Shaping a nanobody against a Nostoc prepilin-type protein

A site made largely of polar, charged loops poses a chemical problem: its groups are already well served by water, so a binder must replace the hydrogen bonds it displaces while making use of what nonpolar surface there is. Here such loops flank a small hydrophobic patch on a prepilin-type N-terminal cleavage/methylation domain-containing protein from Nostoc.

Target sequence: MSCKAFQALGTSTASSFNQAQQSYYLNHERFSTSLSELQTNIEPKMGKYNFFVKTINSPKKHEITYFYAVSSLSGLKSYVSAVAVIPDVNSKNNDILTITITCETNSPSQNKPTDPQIKNTDLSCGKEQFEIKH

Starting nanobody (VHH): QLQLVESGGGLVQAGGSLRLSCTASGRTRVMGWFRQGPGKEREFVARIMVTFGYQYYADSVKGRFTISRDNAKNTLYLQMNSLKSEDTAVYYCAAQGRYGTLDPDTVDSWGKGTRVTVSS

Here is the predicted structure of the unmutated complex.
């Protein structure tokens, strides 16, 4: 099984997580704090990755949820994604939007990737990572 | 459960300034100020998105009043400059847990109010 095949699971799972959290937020006005609440059947360990979630639902801070796909093999890259609440700048009604980012480590890593940063209405990847566009 | 405590009201001469404060005890997404003058209905003054700082003002106060928030202290401010006799009212802090406009029907909590009197 190739590194590309294992890494495809990491990226596809991050995409599924992001979409599930966007839907979850529309229905609950908060992000889920657990994989089990999401209707994606993402298990904590699949393929050569460990998956886990970190969620910040406090309005005092940016409301944001993170997903980590951390490699269990030394030759594989790891992934971190985020879904964040931002204001709809074109709305006078204090409406919001959700935005996403998915980041890949530049080199293979078995460490949790540094979190994406949110500034104003933009998400960006942490150091030594690059954004995967879909 | 969400508690709002206002302060800063008082007597001030026309053209003067006053700063109102409101400390919140819980989670909020939109906060703002309403006021009720003698013989009038309670009216919207200003609102702010808690995390994002986006502000909206009633036309009657634009350019004179500034709403702001200290997120560390969970405190809402209203800086009132160039005060007019028409600004005399009880000022109420208001907050809600949902995004959207700050309407009396969606407000989760009101403060008890702080009186502002502008003398000519």
């Amino acid at each position: 099984m190739s590194c590309k095949a294992f890494q495809a699971l990491g990226t596809s799972t991050a995409s599924s997580f992001n979409q599930a959290q966007q839907s979850y937020y529309l229905n609950h006005e908060r992000f889920s704090t657990s994989l089990s609440e999401l209707q994606t059947n993402i298990e904590p360990k699949m393929g050569k990755y460990n998956f886990f979630v970190k969620t910040i639902n406090s309005p005092k801070k940016h409301e944001i949820t993170y997903f980590y796909a951390v490699s269990s093999l030394s030759g594989l890259k790891s992934y971190v994604s985020a879904v964040a609440v931002i204001p709809d700048v074109n709305s006078k009604n204090n409406d919001i939007l959700t935005i996403t980012i998915t980041c890949e480590t530049n080199s293979p890593s078995q460490n949790k990737p540094t979190d994406p940063q949110i500034k104003n209405t933009d998400l960006s990847c942490g150091k030594e990572q690059f954004e995967i566009k879909h | 459960q969400l508690q709002l405590v206002e302060s800063g009201g008082g007597l001030v001469q026309a053209g003067g300034s006053l700063r109102l404060s409101c400390t919140a005890s819980g989670r909020t997404r939109v906060m703002g100020w309403f006021r009720q003058g003698p013989g009038k209905e309670r009216e919207f003054v200003a609102r702010i998105m808690v995390t994002f700082g986006y502000q909206y003002y009633a036309d009657s106060v634009k350019g004179r009043f500034t709403i702001s928030r200290d997120n560390a202290k969970n405190t809402l401010y209203l800086q009132m400059n160039s005060l007019k006799s028409e600004d005399t009212a009880v000022y109420y802090c208001a907050a809600q847990g949902r995004y959207g406009t700050l309407d009396p029907d969606t407000v989760d909590s009101w403060g008890k109010g702080t009186r502002v009197t502008v003398s000519s």

All structures and binding effects described here are computed predictions, not laboratory measurements. Numbering runs sequentially along each chain, without an antibody scheme, and residues belong to the nanobody unless identified as the target's. Each variant is made from and compared with the incumbent, the best design so far, and its substitutions carry forward only if it becomes the new incumbent.

1. F52V, in the second binding loop (CDR2), is predicted to bind far worse. The phenylalanine ring lies against target H62, V85, I86 and P87, and with valine the nanobody can no longer be placed reliably. Valine is also hydrophobic but is probably too short to span this patch.

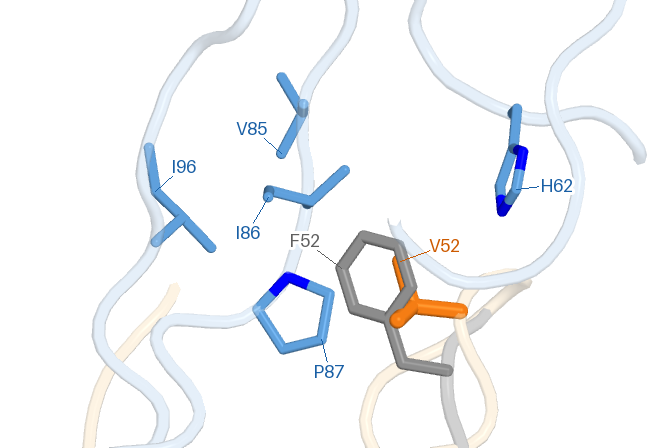
F52V beside target H62, V85, I86, P87 and I96, with the old side chain gray, the new one orange and target residues blue. Each close-up shows one of several predicted models, with close polar atoms joined by dashes; the description keeps to bonds found in a majority of the models.

2. With T51S/G100R, in CDR2 and CDR3, computed binding goes down. Serine keeps threonine's hydrogen bond to the backbone of target P59 but loses its packing against target H62. Position 100 loses its backbone hydrogen bond with target N94, and F52 and Y99 each give up some packing. This variant alone cannot apportion the cost between the substitutions.

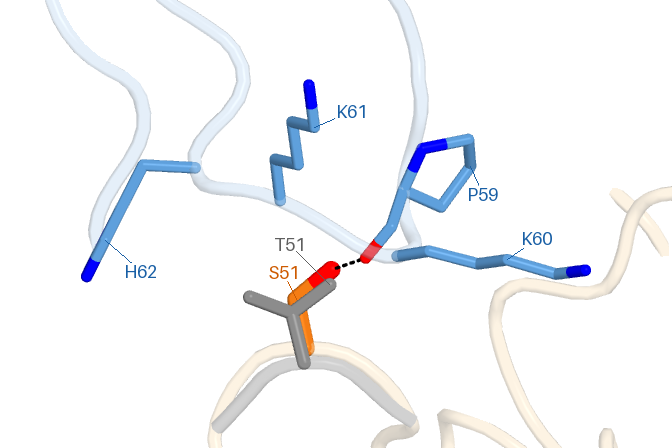
T51S with target P59, K60, K61 and H62.

3. T28Y, in CDR1, is predicted to bind better and becomes the incumbent. Both threonine and tyrosine only graze target P59, so the contacts do not explain the gain.

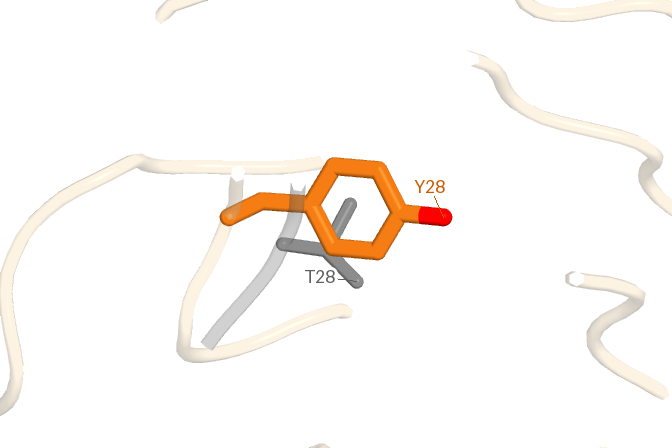
T28Y, with no target residue near enough to be drawn.

4. M49T, in CDR2, lowers computed binding. Methionine rests against target P87 and N94, whereas the shorter threonine reaches only the latter. V50 picks up contact with target P59, but Y54 loses target V89. Methionine's reach seems useful here.

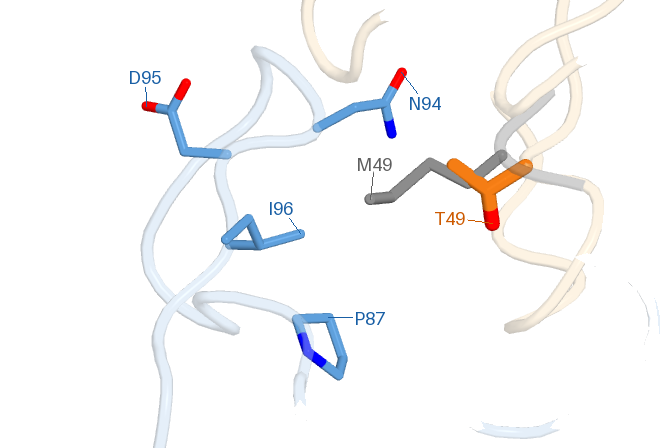
M49T near target P87, N94, D95 and I96.

5. G100R on its own is predicted to bind worse. Glycine's backbone hydrogen bond with target N94 gives way to glancing contact with target N93 and N94, while R47 and Y99 lose some packing. Having no side chain may be what lets glycine bring the two backbones together.

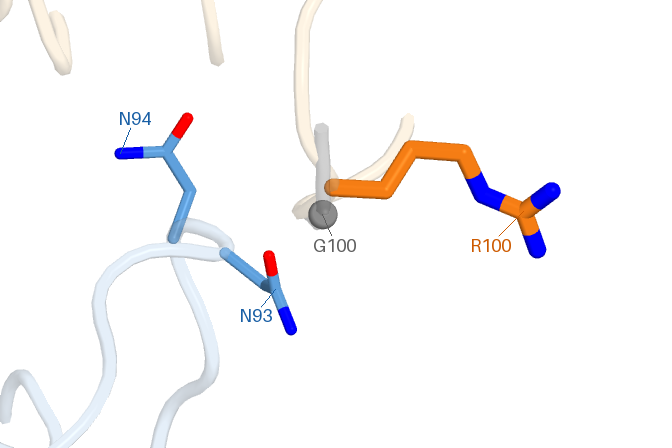
G100R beside target N93 and N94.

6. Computed binding falls with R47I, at the start of CDR2. Arginine hydrogen-bonds to target N94 and the backbone of target K92, and also packs against that asparagine. Isoleucine hardly reaches it and has no polar group to offer. G100 gains a hydrogen bond to target N94, while T101 stops packing against target N93.

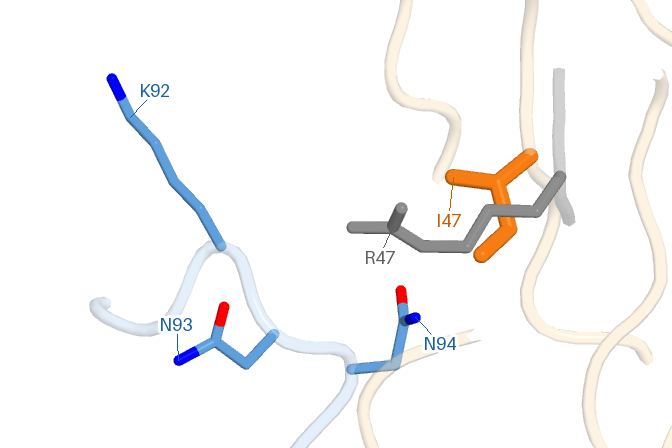
R47I facing target K92, N93 and N94.

7. R47N raises computed binding and joins T28Y in the incumbent. Asparagine gives up the bond to target K92 but keeps one to target N94, against which V30 now packs. G100 and T101 change just as they do with isoleucine, so the advantage plausibly comes from retaining a hydrogen bond with a compact side chain, together with the new V30 contact.

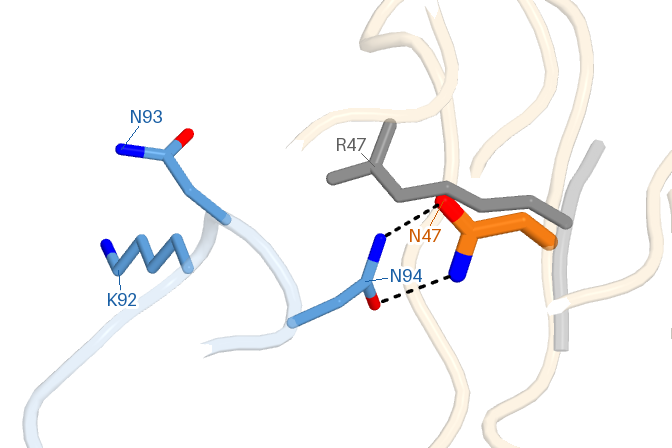
R47N facing target K92, N93 and N94.

8. M49V is predicted to bind much worse. Like threonine, valine keeps contact with target N94 and loses target P87. Since valine is nonpolar, hydrophobicity alone appears insufficient, and the position seems to need methionine's length.

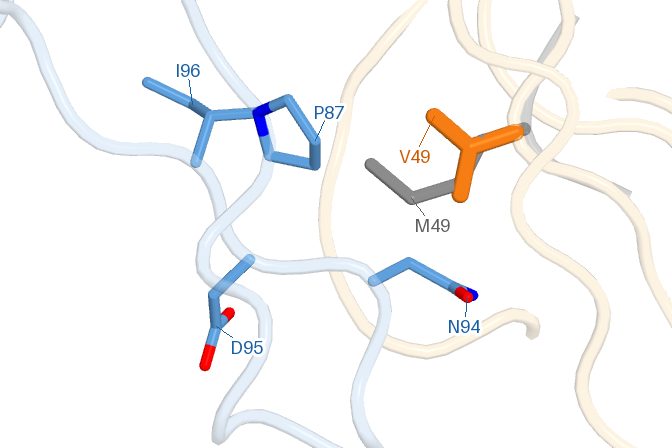
M49V near target P87, N94, D95 and I96.

9. R27K, in CDR1, leaves computed binding about the same, and the incumbent keeps arginine. Either residue packs against target P59, probably through the aliphatic stretch the two side chains have in common.

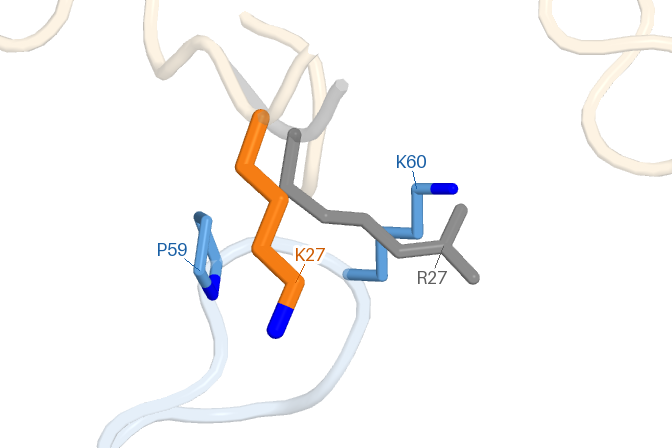
R27K alongside target P59 and K60.

10. F52T sends computed binding sharply down. The ring's contacts with target H62, V85, I86 and P87 are replaced by no dependable arrangement of the complex. Threonine is about as small as valine and adds a hydroxyl, which likely suits this largely nonpolar surface poorly.

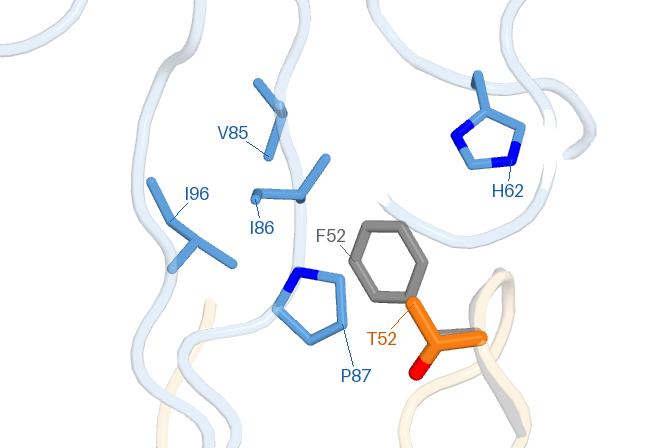
F52T overlaid on the earlier design's pose, with target H62, V85, I86, P87 and I96.

11. For G100L, predicted binding is far worse. The incumbent's glycine uses its backbone to hydrogen-bond with target N94, but the leucine variant has no well-defined binding mode. With both a charged and a nonpolar replacement faring badly, crowding or backbone geometry is the likely constraint.

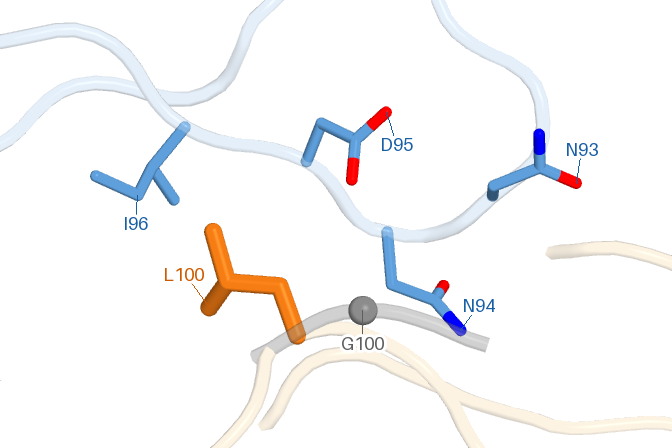
G100L overlaid on the earlier design's pose, with target N93, N94, D95 and I96.

12. V30Q, in CDR1, brings a large drop in computed binding. Glutamine trades valine's packing against target N94 for a hydrogen bond, and T101 gains one to target N93. However, G100 loses a bond to target N94, and packing disappears between R27 and target P59 and between Y56 and target K92. The new bonds apparently cannot repay the disturbance around them.

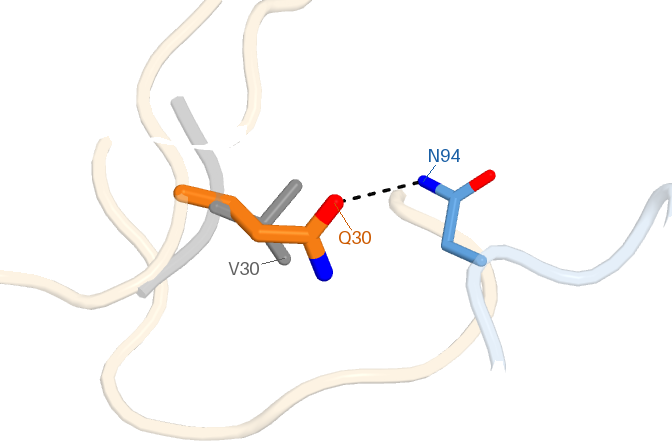
V30Q next to target N94.

13. Y28S/Y54L, spanning CDR1 and CDR2, is predicted to bind better, and both substitutions enter the incumbent. Position 28 goes from brushing target P59 to having no persistent contact. Leucine keeps tyrosine's packing against target P87 but lets go of target V89. R27 gains a hydrogen bond to the backbone of target P59, which may help, although K62 now sits near the like-charged target K92. Neither substitution can be credited separately.

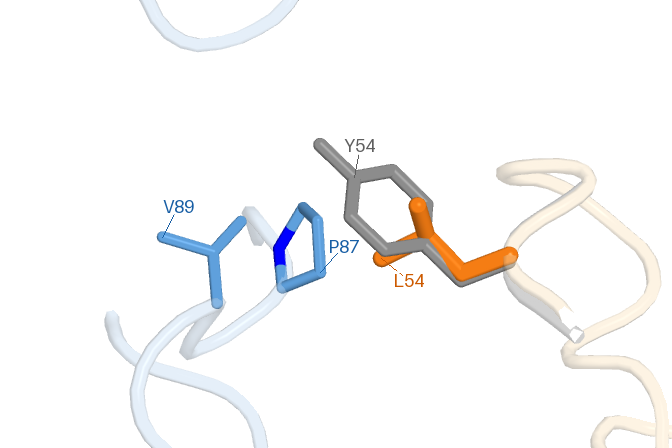
Y54L with target P87 and V89.

14. With M49Y, computed binding falls steeply. Methionine fits against target P87 and N94, whereas tyrosine leaves the nanobody's placement uncertain. A rigid ring may be too bulky for a space that threonine and valine seem too short to fill.

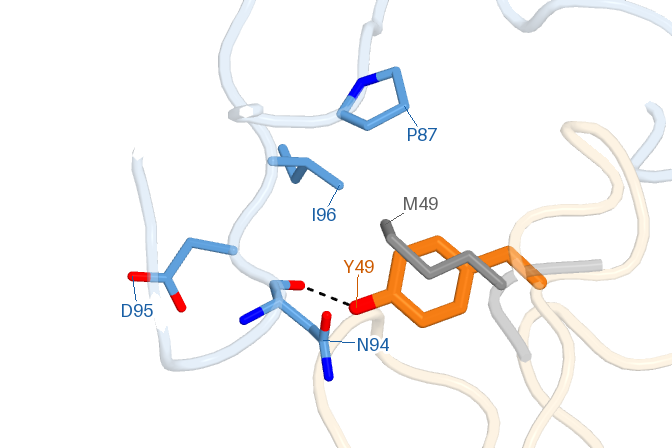
M49Y near target P87, N94, D95 and I96.

15. F52A is predicted to bind far worse. Only a methyl group remains of the side chain that covers target H62, V85, I86 and P87, and no convincing complex emerges. As with valine and threonine, the loss of a broad packing surface is the likely cause.

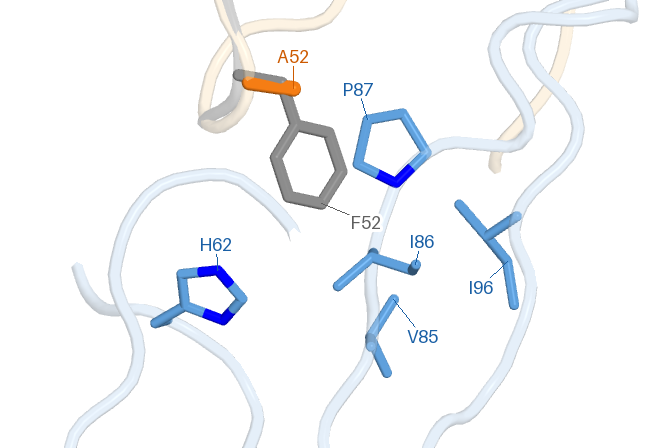
F52A overlaid on the earlier design's pose, with target H62, V85, I86, P87 and I96.

16. R27P/M49T greatly reduces computed binding. Arginine packs against target P59 and K60 and hydrogen-bonds to the former's backbone, while proline makes only marginal contact. Threonine again loses target P87. M49T alone is unfavorable in an earlier incumbent, so both substitutions may contribute, but proline's share is not isolated.

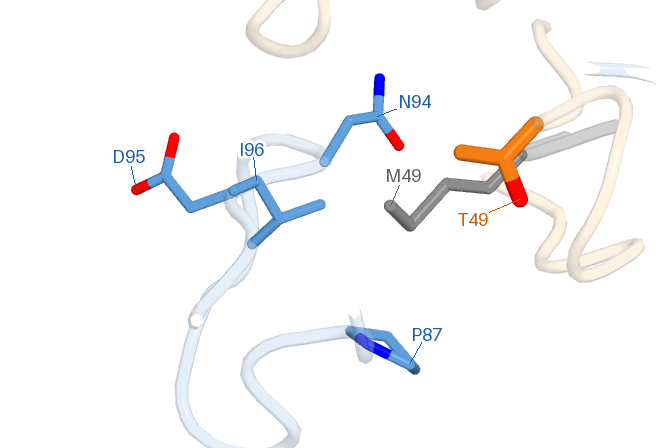
M49T among target P87, N94, D95 and I96.

17. Computed binding is essentially unchanged by L102V, in CDR3, so leucine stays. Both side chains merely skim target N94, consistent with a peripheral position that tolerates a smaller aliphatic group.

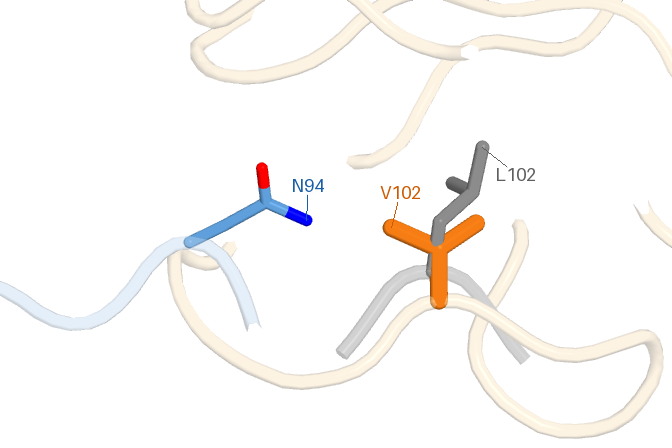
L102V near target N94.

18. R29D, in CDR1, is predicted to bind much worse. Arginine forms a salt bridge with target E63 and hydrogen-bonds to target Y25 and the backbone of target E29. With aspartate, no trustworthy docking is found. A short, negative side chain cannot donate those bonds and is probably repelled by the nearby glutamates.

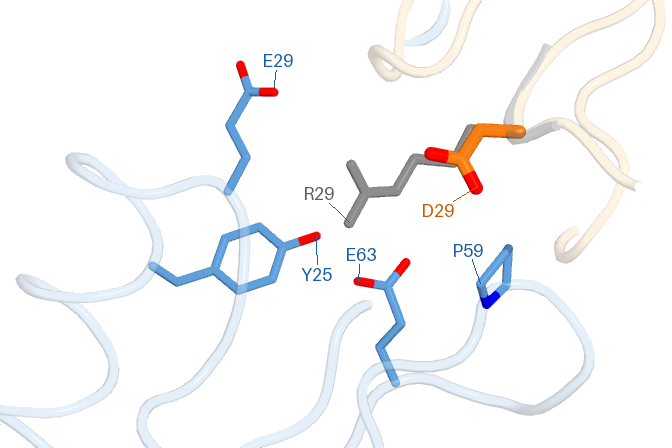
R29D overlaid on the earlier design's pose, with target Y25, E29, P59 and E63.

The best design overall is variant 13, which carries T28S/R47N/Y54L relative to the start. It is predicted to bind far better than the starting nanobody, and its interface is modelled with confidence.

Final sequence: QLQLVESGGGLVQAGGSLRLSCTASGRSRVMGWFRQGPGKEREFVANIMVTFGLQYYADSVKGRFTISRDNAKNTLYLQMNSLKSEDTAVYYCAAQGRYGTLDPDTVDSWGKGTRVTVSS

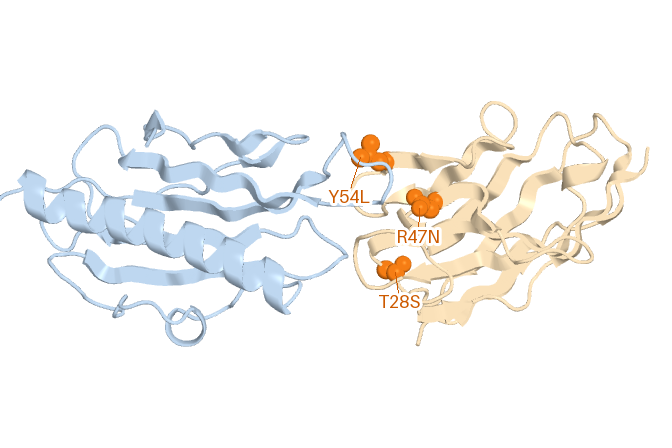
The whole final complex, with the target pale blue, the nanobody pale orange and the side chains that differ from the start as orange spheres.

On the target's hydrophobic patch, the predictions favor a broad ring at nanobody position 52, covering target H62, V85, I86 and P87, and a long, flexible methionine at 49, bridging target P87 and N94. Leucine at 54 also meets target P87, though its merit is seen only together with S28.

Around target N94, they favor a close fit of compact residues: glycine at 100 for backbone pairing, asparagine at 47 for a hydrogen bond and valine at 30 for packing. T101 and Y56 add bonds to the same target loop, although neither is varied here.

On the target's acidic side, they favor arginine at 29, linking target Y25, E29 and E63. Nearby, and also untested, R98 forms a salt bridge with target E29 and Y99 hydrogen-bonds to target E63. There is more latitude at 27, which accepts arginine or lysine, and at 102, which accepts leucine or valine.

The predictions argue against small residues at 52, short branched residues or tyrosine at 49, bulky side chains at 100, isoleucine at 47, glutamine at 30 and a negative charge at 29.